The target is endoribonuclease YbeY from Desulfonatronum.

Target sequence: MTTTHHSRPRRKQPRPPRCAWLPEPPLRIQVDDMILRHPVLPLGRSELRNVLGRILERLELSGTNLELLITSDQAMAVLHAKHLNGVGPTNVLAFPNTTSAEKTRTCLGAIALNADAVIREAWLYRQNPIDQFIRLVTHALLHLTGFEHGQLMDELTESVVEEFQNGFSSPN

Starting nanobody, numbered sequentially along the chain: QLQLVESGGGLVQAGGSMRLSCAASGSFDKVTDGWHRQAPGKQRELVAAITATLTAYDDSVKGRFTISRDNTKNTVYLQMNSLKVEDTAVYYCARKDVFRSDLEYWGQGTQVTVSS

The two are predicted to dock like this:
């Protein structure tokens, strides 16, 4: 194989996350190398998995296959432009499962989350970064389950965020 | 094949109540159901939606309309109370497969007319 950049390897371009039939695990969280080397979120991978699992449980989507990519402004701008004809980075992208293959019937889809945007928006709007993470992930999940942008989806998203603040999965 | 059939529409006086039904044929695992309406000269709008655990309503109907689902009858309902002339529209039920976002099913619609 011949490369056009033989003096050094070319850095791989960001790719949208894909949800395909996977034997295990059903919840996959991938964190880009840039975010791993320079962590911006106040949550570790196990905490992110726990929060994501609780959101899915609230929506009765436990046990579904889902891929969450946590990435940066730079990668998100590429994904946004390449796959949605958008300009600049955005805070979250949802990639619904459009295949009809039987093996993908348990796959909800994939989400790309811009960790830089989570922190920036939490600061800008005086929000807790964890609440902003929940808000953006819930928004994307509702989109994957069939809601469109608008007032109804916004209200559902906020109701889930409020339940996390009130400990919706615990008795008093 | 897979069909959604609305029933229950008709003529009602303002302040009255009406219940729409949407019977679905076929078997679904997880779905999002909604009621949409289209008034003359306006775009179709979502007025109520229901998932396994959540319901949501447009502000124009909140407190007056209630969406519900009976999984044993595979039927989605819209209870409409305190009806207004502005609620006059063709009402459509829609069902979207949660795991197959390209699978969306629509009924043929039922006319609701609210007279003053």
């Amino acid at each position: 194989m011949t490369t056009t950049h033989h003096s050094r390897p070319r850095r791989k371009q960001p790719r949208p996350p894909r949800c395909a039939w996977l034997p295990e695990p059903p919840l996959r969280i991938q964190v880009d190398d840039m975010i791993l080397r320079h962590p911006v979120l106040p949550l570790g991978r196990s905490e992110l998995r726990n929060v994501l699992g609780r959101i899915l449980e609230r929506l009765e989507l436990s046990g579904t296959n889902l891929e969450l990519l946590i990435t940066s402004d730079q990668a998100m701008a590429v994904l946004h432009a390449k796959h949605l004809n958008g300009v600049g980075p955005t805070n979250v992208l949802a990639f619904p499962n459009t295949t009809s293959a039987e093996k993908t019937r348990t796959c909800l889809g994939a989400i790309a989350l811009n960790a830089d945007a989570v922190i920036r928006e939490a600061w800008l709007y005086r929000q807790n970064p964890i609440d902003q993470f929940i808000r953006l992930v819930t928004h994307a999940l509702l989109h994957l389950t069939g809601f469109e942008h608008g007032q109804l989806m916004d209200e559902l998203t906020e109701s889930v965020v409020e339940e996390f603040q009130n400990g919706f999965s615990s008795p008093n | 094949q897979l069909q959604l059939v609305e029933s229950g529409g008709g003529l009602v006086q303002a302040g009255g109540s009406m219940r729409l039904s949407c019977a679905a044929s076929g078997s679904f695992d997880k779905v999002t159901d909604g009621w949409h309406r289209q008034a003359p000269g306006k775009q179709r709008e979502l007025v109520a939606a229901i998932t396994a655990t959540l319901t949501a309503y447009d502000d124009s109907v909140k407190g007056r309309f209630t969406i519900s689902r009976d999984n044993t009858k595979n039927t989605v309902y819209l209870q409409m109370n305190s009806l207004k002339v502005e609620d006059t529209a063709v009402y459509y039920c829609a069902r979207k497969d949660v795991f197959r976002s390209d699978l969306e099913y629509w009924g043929q619609g039922t006319q609701v007319t609210v007279s003053s």

All structures and outcomes here were computed rather than measured, with each effect judged by comparing predicted interfaces.

The first variant put lysine in place of Ala49 and histidine in place of Leu54, both in the binder's CDR2. Ala49 had rested against target Phe147, and Leu54 against target Arg58, Leu59 and Leu156. The pair ranked far lower than the starting design, which remained the reference. No reliable binding pose emerged, possibly because these more polar side chains suited the largely hydrophobic patch poorly.

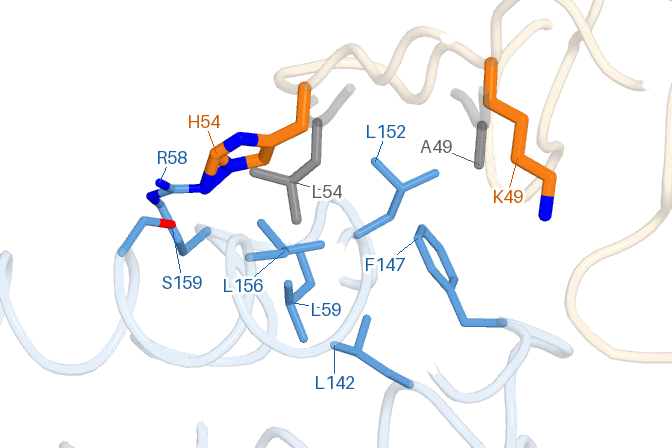
Lysine in place of Ala49 and histidine in place of Leu54 near target Phe147, Arg58 and Leu156, with old side chains gray, new ones orange and target residues blue. Throughout, dashed lines are the polar contacts of just the one model drawn; only those that persist from model to model count as bonds in the text.

Isoleucine in place of Ala49 came with phenylalanine in place of Ala56, whose methyl group had touched target Leu152 and Leu156. This was predicted to be strongly deleterious, and the nanobody could not be placed with confidence. Both replacements were hydrophobic, so crowding at one or both sites seemed the likelier problem.

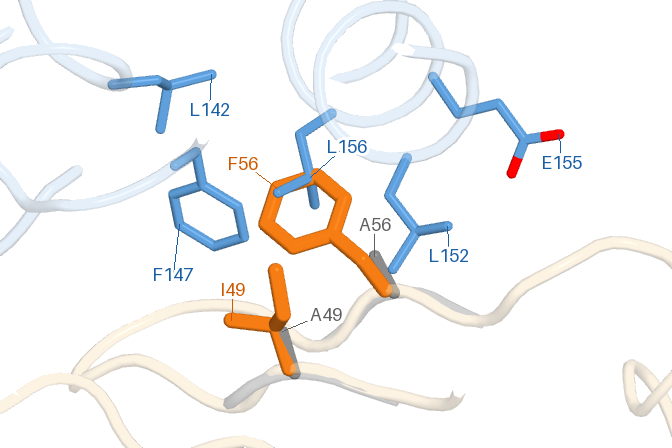
Isoleucine in place of Ala49 and phenylalanine in place of Ala56, overlaid on the earlier pose beside target Phe147, Leu152 and Leu156.

In CDR3, proline went in place of Ser101, which had hydrogen-bonded to the backbone of target Asn97. The variant came out ahead and became the reference. Proline gave up that bonding and lay against target Gly146, whose backbone gained a hydrogen bond from binder Lys96. CDR2 contacts shifted too: Ala52 took over from Leu54 against target Leu59, Ala56 reached target Glu155, and Thr53 lost contact with target Glu60 and the Arg58 backbone. Proline's ring restricts the backbone and may have held CDR3 in a better-fitting shape.

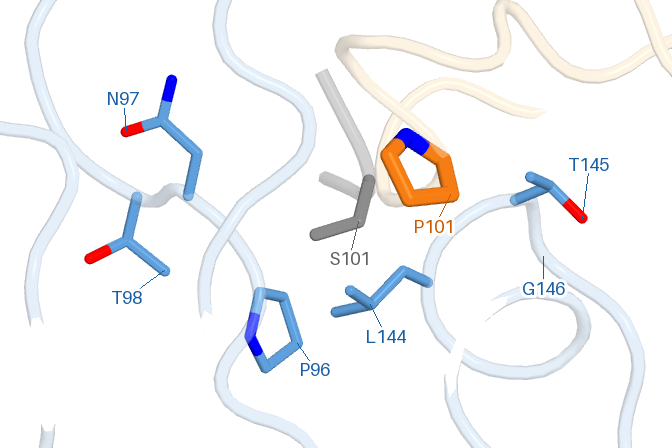
Proline in place of Ser101, with target Asn97, Thr145 and Gly146.

Next came arginine in place of Val98 and leucine in place of Arg100. Val98 had leaned on target Thr145, while Arg100 had no consistent partner in this reference. The variant fell far behind in the prediction and gave no dependable pose. Forcing a long, charged side chain into valine's site was a plausible cause, though the two replacements were not separated.

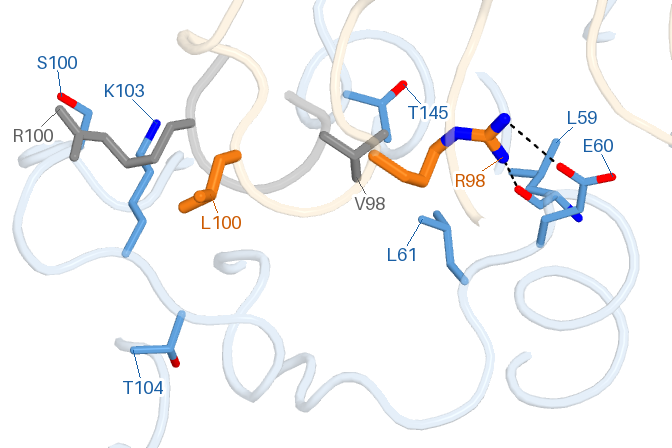
Arginine in place of Val98 and leucine in place of Arg100, with target Leu61, Ser100 and Thr145.

Serine in place of Thr32, in CDR1, was paired with tyrosine in place of Phe99. Thr32 had contacted target Phe147, and Phe99 had lain against target Thr64, Arg105 and Thr106. The combination ranked higher and was carried forward as the reference. Ser32 still met Phe147, while Tyr99 kept Thr64 and exchanged its other partners for target Leu108. Either the smaller residue at 32 or the ring's new contacts could have helped.

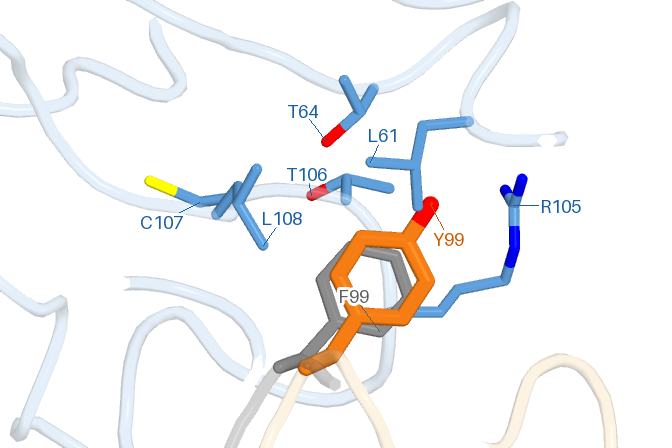
Tyrosine in place of Phe99, among target Thr64, Arg105, Thr106 and Leu108.

Another variant carried leucine in place of Ser32, next to target Phe147, and alanine in place of Thr55, which had only grazed target Glu155 and Leu156. It ranked far lower, with no trustworthy model of the complex. Since Thr55 made so little contact, leucine's bulk beside Phe147 was the more obvious suspect.

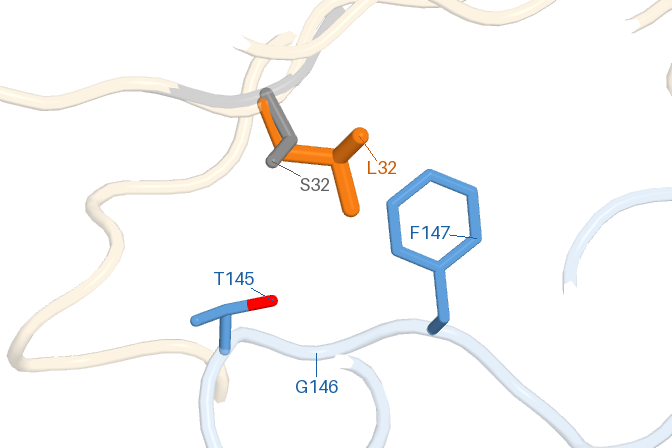
Leucine in place of Ser32, beside target Thr145, Gly146 and Phe147.

Isoleucine in place of Tyr57 and glutamine in place of Asp58 altered the end of CDR2. Tyr57 had hydrogen-bonded through its backbone to target Gln151, and Asp58 had brushed target Gln151 and Leu152. The pair was predicted to be neutral and was not kept. The Ile57 backbone bonded to both Gln151 and target Glu155, and Gln58 settled against Leu152, but the added contacts brought no evident advantage.

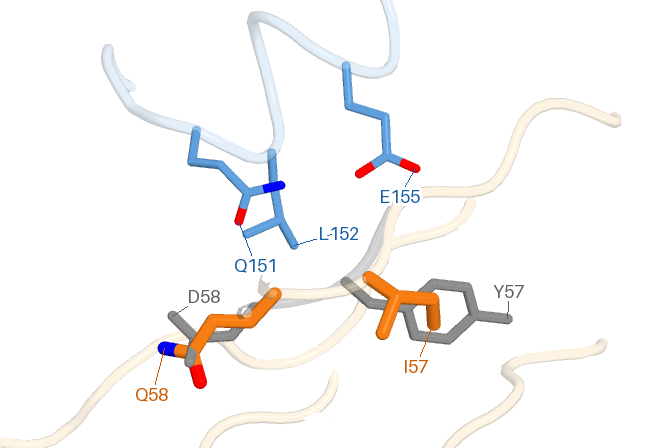
Isoleucine in place of Tyr57 and glutamine in place of Asp58, with target Gln151, Leu152 and Glu155.

Arginine in place of Ala49, which sat on target Phe147, was tried with leucine in place of Thr55, at the fringe of target Glu155 and Leu156. This variant came out far behind, and its pose was uncertain. Every larger residue tried at 49, charged or hydrophobic, had accompanied a steep drop. That suggested a tight space, although a second replacement was present each time.

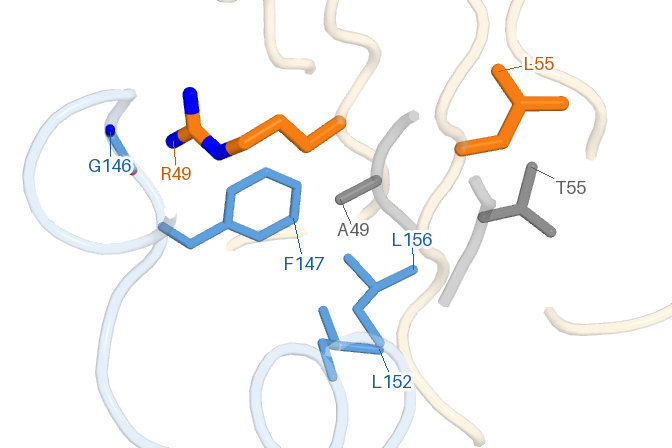
Arginine in place of Ala49 and leucine in place of Thr55, near target Phe147, Leu152 and Leu156.

Isoleucine in place of Thr51 was combined with a return to phenylalanine in place of Tyr99. Thr51 had touched only target Phe147, and Tyr99 target Thr64 and Leu108. Predicted to be beneficial, the pair became the new reference. Ile51 reached target Leu142, Thr145, Phe147 and Leu156, while Phe99 contacted Thr64 and the target loop from Arg105 to Leu108. Binder Lys30 now hydrogen-bonded to the backbone of target Glu60 and lay along Leu61. Isoleucine probably filled a hydrophobic hollow better than the smaller, polar threonine, but the ring at 99 may have shared the credit.

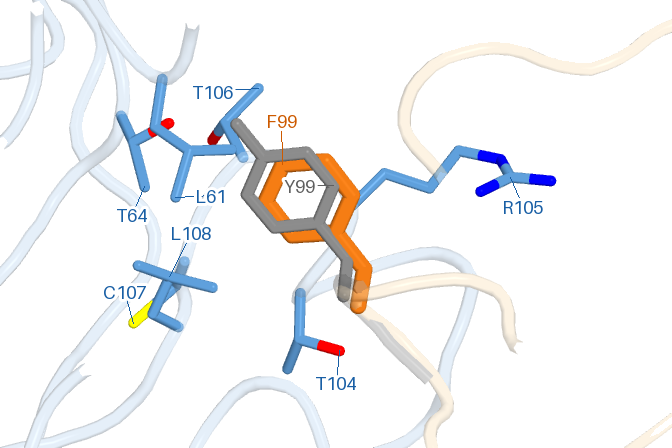
Phenylalanine in place of Tyr99, with target Thr64 and the loop from Thr104 to Leu108.

Asparagine was then tried alone in place of Ile51, amid target Leu142, Thr145, Phe147 and Leu156. The replacement was predicted to be strongly deleterious, leaving no credible pose. Asparagine is fairly close to isoleucine in size, so the likely cost was burying an amide among mostly nonpolar neighbours that could not satisfy its hydrogen bonds.

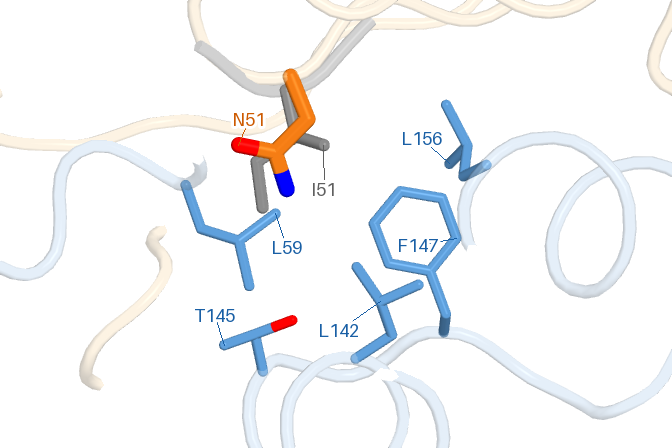
Asparagine in place of Ile51, with target Leu142, Thr145, Phe147 and Leu156.

Glutamine in place of Arg100 removed a CDR3 charge that had only skimmed target Ala101. The variant ranked about level, and the reference stood. Gln100 found no lasting partner, consistent with a side chain that contributed little to this interface.

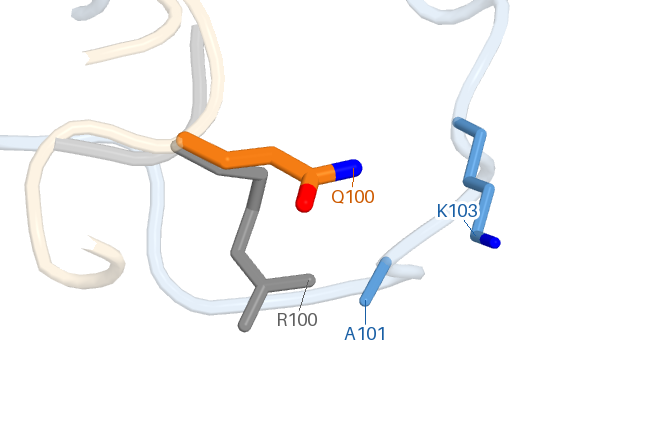
Glutamine in place of Arg100, near target Ala101 and Lys103.

Aspartate in place of Ser32 came with phenylalanine in place of Tyr57. Ser32 had rested on target Phe147, and the Tyr57 backbone had bonded to target Gln151. The result ranked lower. Phe57 kept the backbone bond, but Asp32 made only glancing contact with target Thr145 and Phe147, and binder Ile51 lost target Leu142 and Thr145. A carboxylate at the edge of the hydrophobic patch may have disturbed the packing next to it.

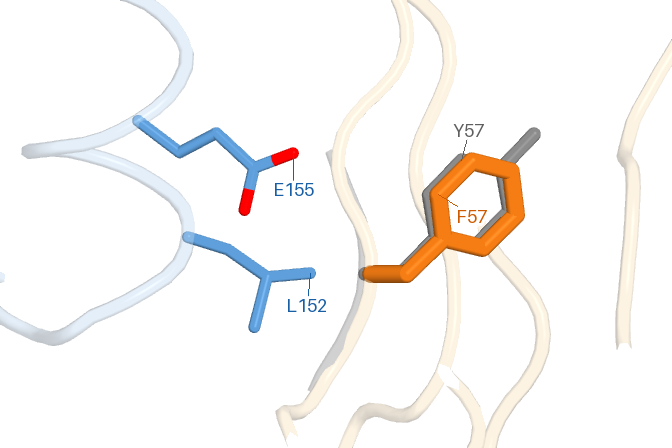
Phenylalanine in place of Tyr57, with target Leu152 and Glu155.

Arginine went in place of Lys30 together with proline in place of Ile51. Lys30 had engaged target Glu60 and Leu61, while Ile51 had occupied the hollow beside target Phe147. This pair came out behind in the prediction. Arg30 hydrogen-bonded to the backbone of target Leu61 and Ser62, Pro51 retained only target Phe147 and Leu156, and binder Ser32 lost Phe147. A less completely filled hollow could explain the drop, though arginine's part was not isolated.

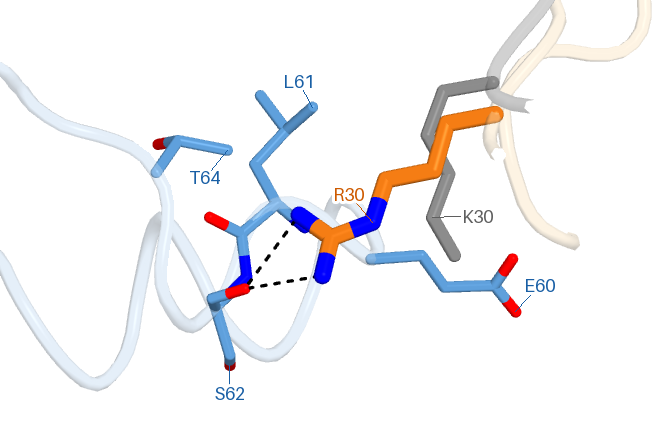
Arginine in place of Lys30, beside target Glu60, Leu61 and Ser62.

Tyrosine in place of Val31 was paired with asparagine in place of Arg100. Val31 had no regular target contact, and Arg100 had only just reached target Ala101. The effect was predicted to be neutral, so neither was adopted. Neither new residue engaged the target consistently, which probably explained the tolerance for such different side chains.

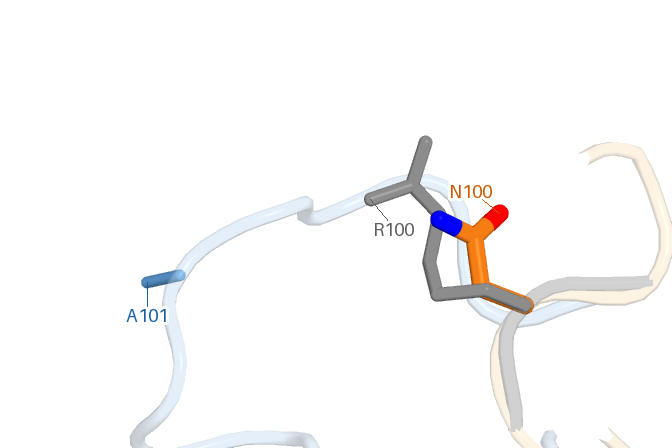
Asparagine in place of Arg100, near target Ala101.

Aspartate alone went in place of Tyr57, the backbone partner of target Gln151. It came out roughly even with the reference, which was retained. The backbone bond survived, and binder Asp58 and Asp59 picked up contacts with target Leu152 and Gln151, respectively. Asp57 sat near the like charge of target Glu155, but any repulsion was apparently small or offset.

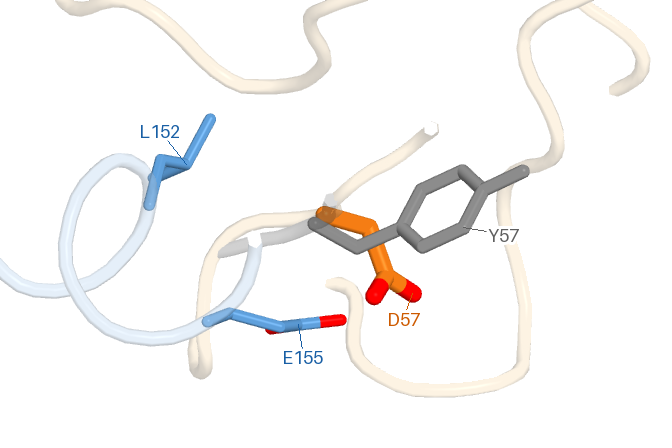
Aspartate in place of Tyr57, with target Leu152 and Glu155.

Lysine in place of Tyr57 was joined by arginine in place of Lys96. Tyr57 had bonded to target Gln151, and Lys96 had both touched target Gly146 and hydrogen-bonded to its backbone. The ranking was essentially unchanged, and the reference stayed. Arg96 remained against Gly146 without the hydrogen bond, while Lys57 preserved the link to Gln151. Position 57 presumably accepted such varied chemistry because that link came from its main chain.

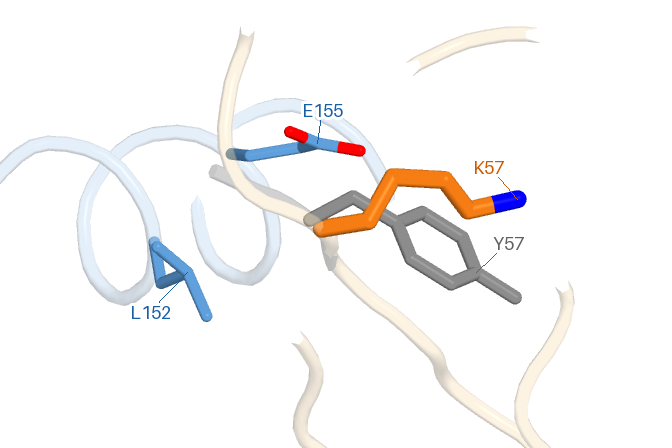
Lysine in place of Tyr57, with target Leu152 and Glu155.

Arginine in place of Leu54 was tested with proline in place of Phe99. Leu54 had lain against target Arg58, and Phe99 against target Thr64 and the Arg105 to Leu108 loop. The variant ranked far lower. Arg54 hydrogen-bonded to target Arg58 and Ser159, touched Val160 and formed a salt bridge with Glu163, but Pro99 scarcely reached target Cys107 and Leu108. Binder Thr53 also lost its bond to Arg58, and binder Ala56 its contact with target Glu155. The new polar contacts seemingly could not make up for the missing aromatic ring, the disturbed CDR2, or both.

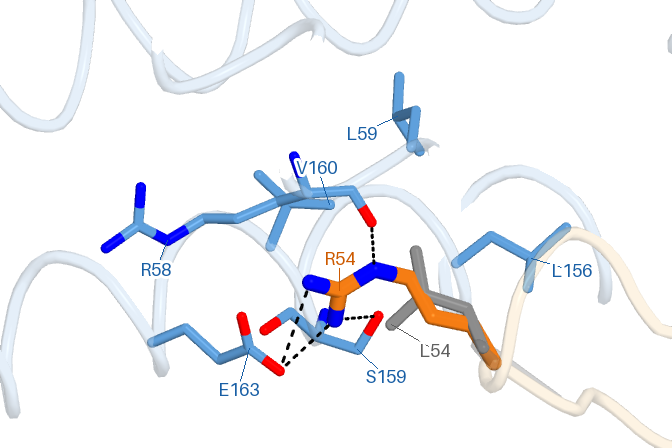
Arginine in place of Leu54, with target Arg58, Ser159, Val160 and Glu163.

The best design overall carried serine in place of Thr32, isoleucine in place of Thr51 and proline in place of Ser101. It ranked far higher than the start, and its interface was predicted with confidence.

Final sequence: QLQLVESGGGLVQAGGSMRLSCAASGSFDKVSDGWHRQAPGKQRELVAAIIATLTAYDDSVKGRFTISRDNTKNTVYLQMNSLKVEDTAVYYCARKDVFRPDLEYWGQGTQVTVSS

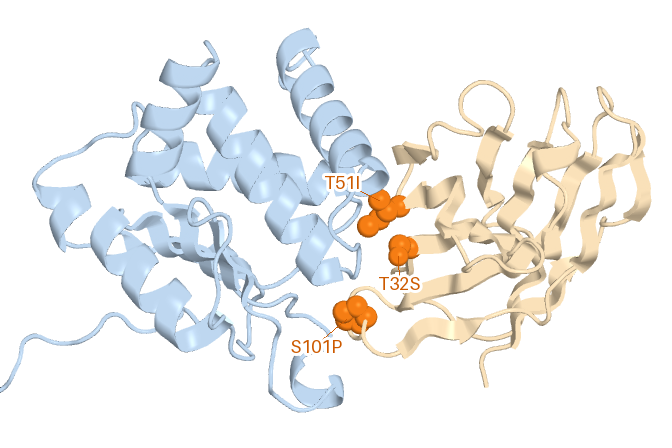
The whole final complex, with the target pale blue, the binder pale orange and the side chains that differ from the start as orange spheres.

The predictions favored a close, mostly nonpolar fit around target Phe147, Leu142, Leu152 and Leu156. On the binder, that meant isoleucine at 51, flanked by small residues: alanine at 49 and 56 and serine at 32. In CDR3 they favored proline at 101 against target Thr145 and Gly146, valine at 98, and an aromatic ring at 99 facing target Thr64 and Leu108. Polar contacts completed the modelled interface, with binder Lys30, Thr53, Lys62 and Asp97 meeting target Glu60, Arg58, Glu155 and Arg105, respectively. Binder positions 57 and 100 tolerated varied side chains without gain. The clearest thing to avoid was a polar amide at 51. On the less direct evidence of paired replacements, the predictions also disfavored bulk at 32, 49 or 56, charge at 32 or 98, proline at 51, and giving up Leu54 or the ring at 99.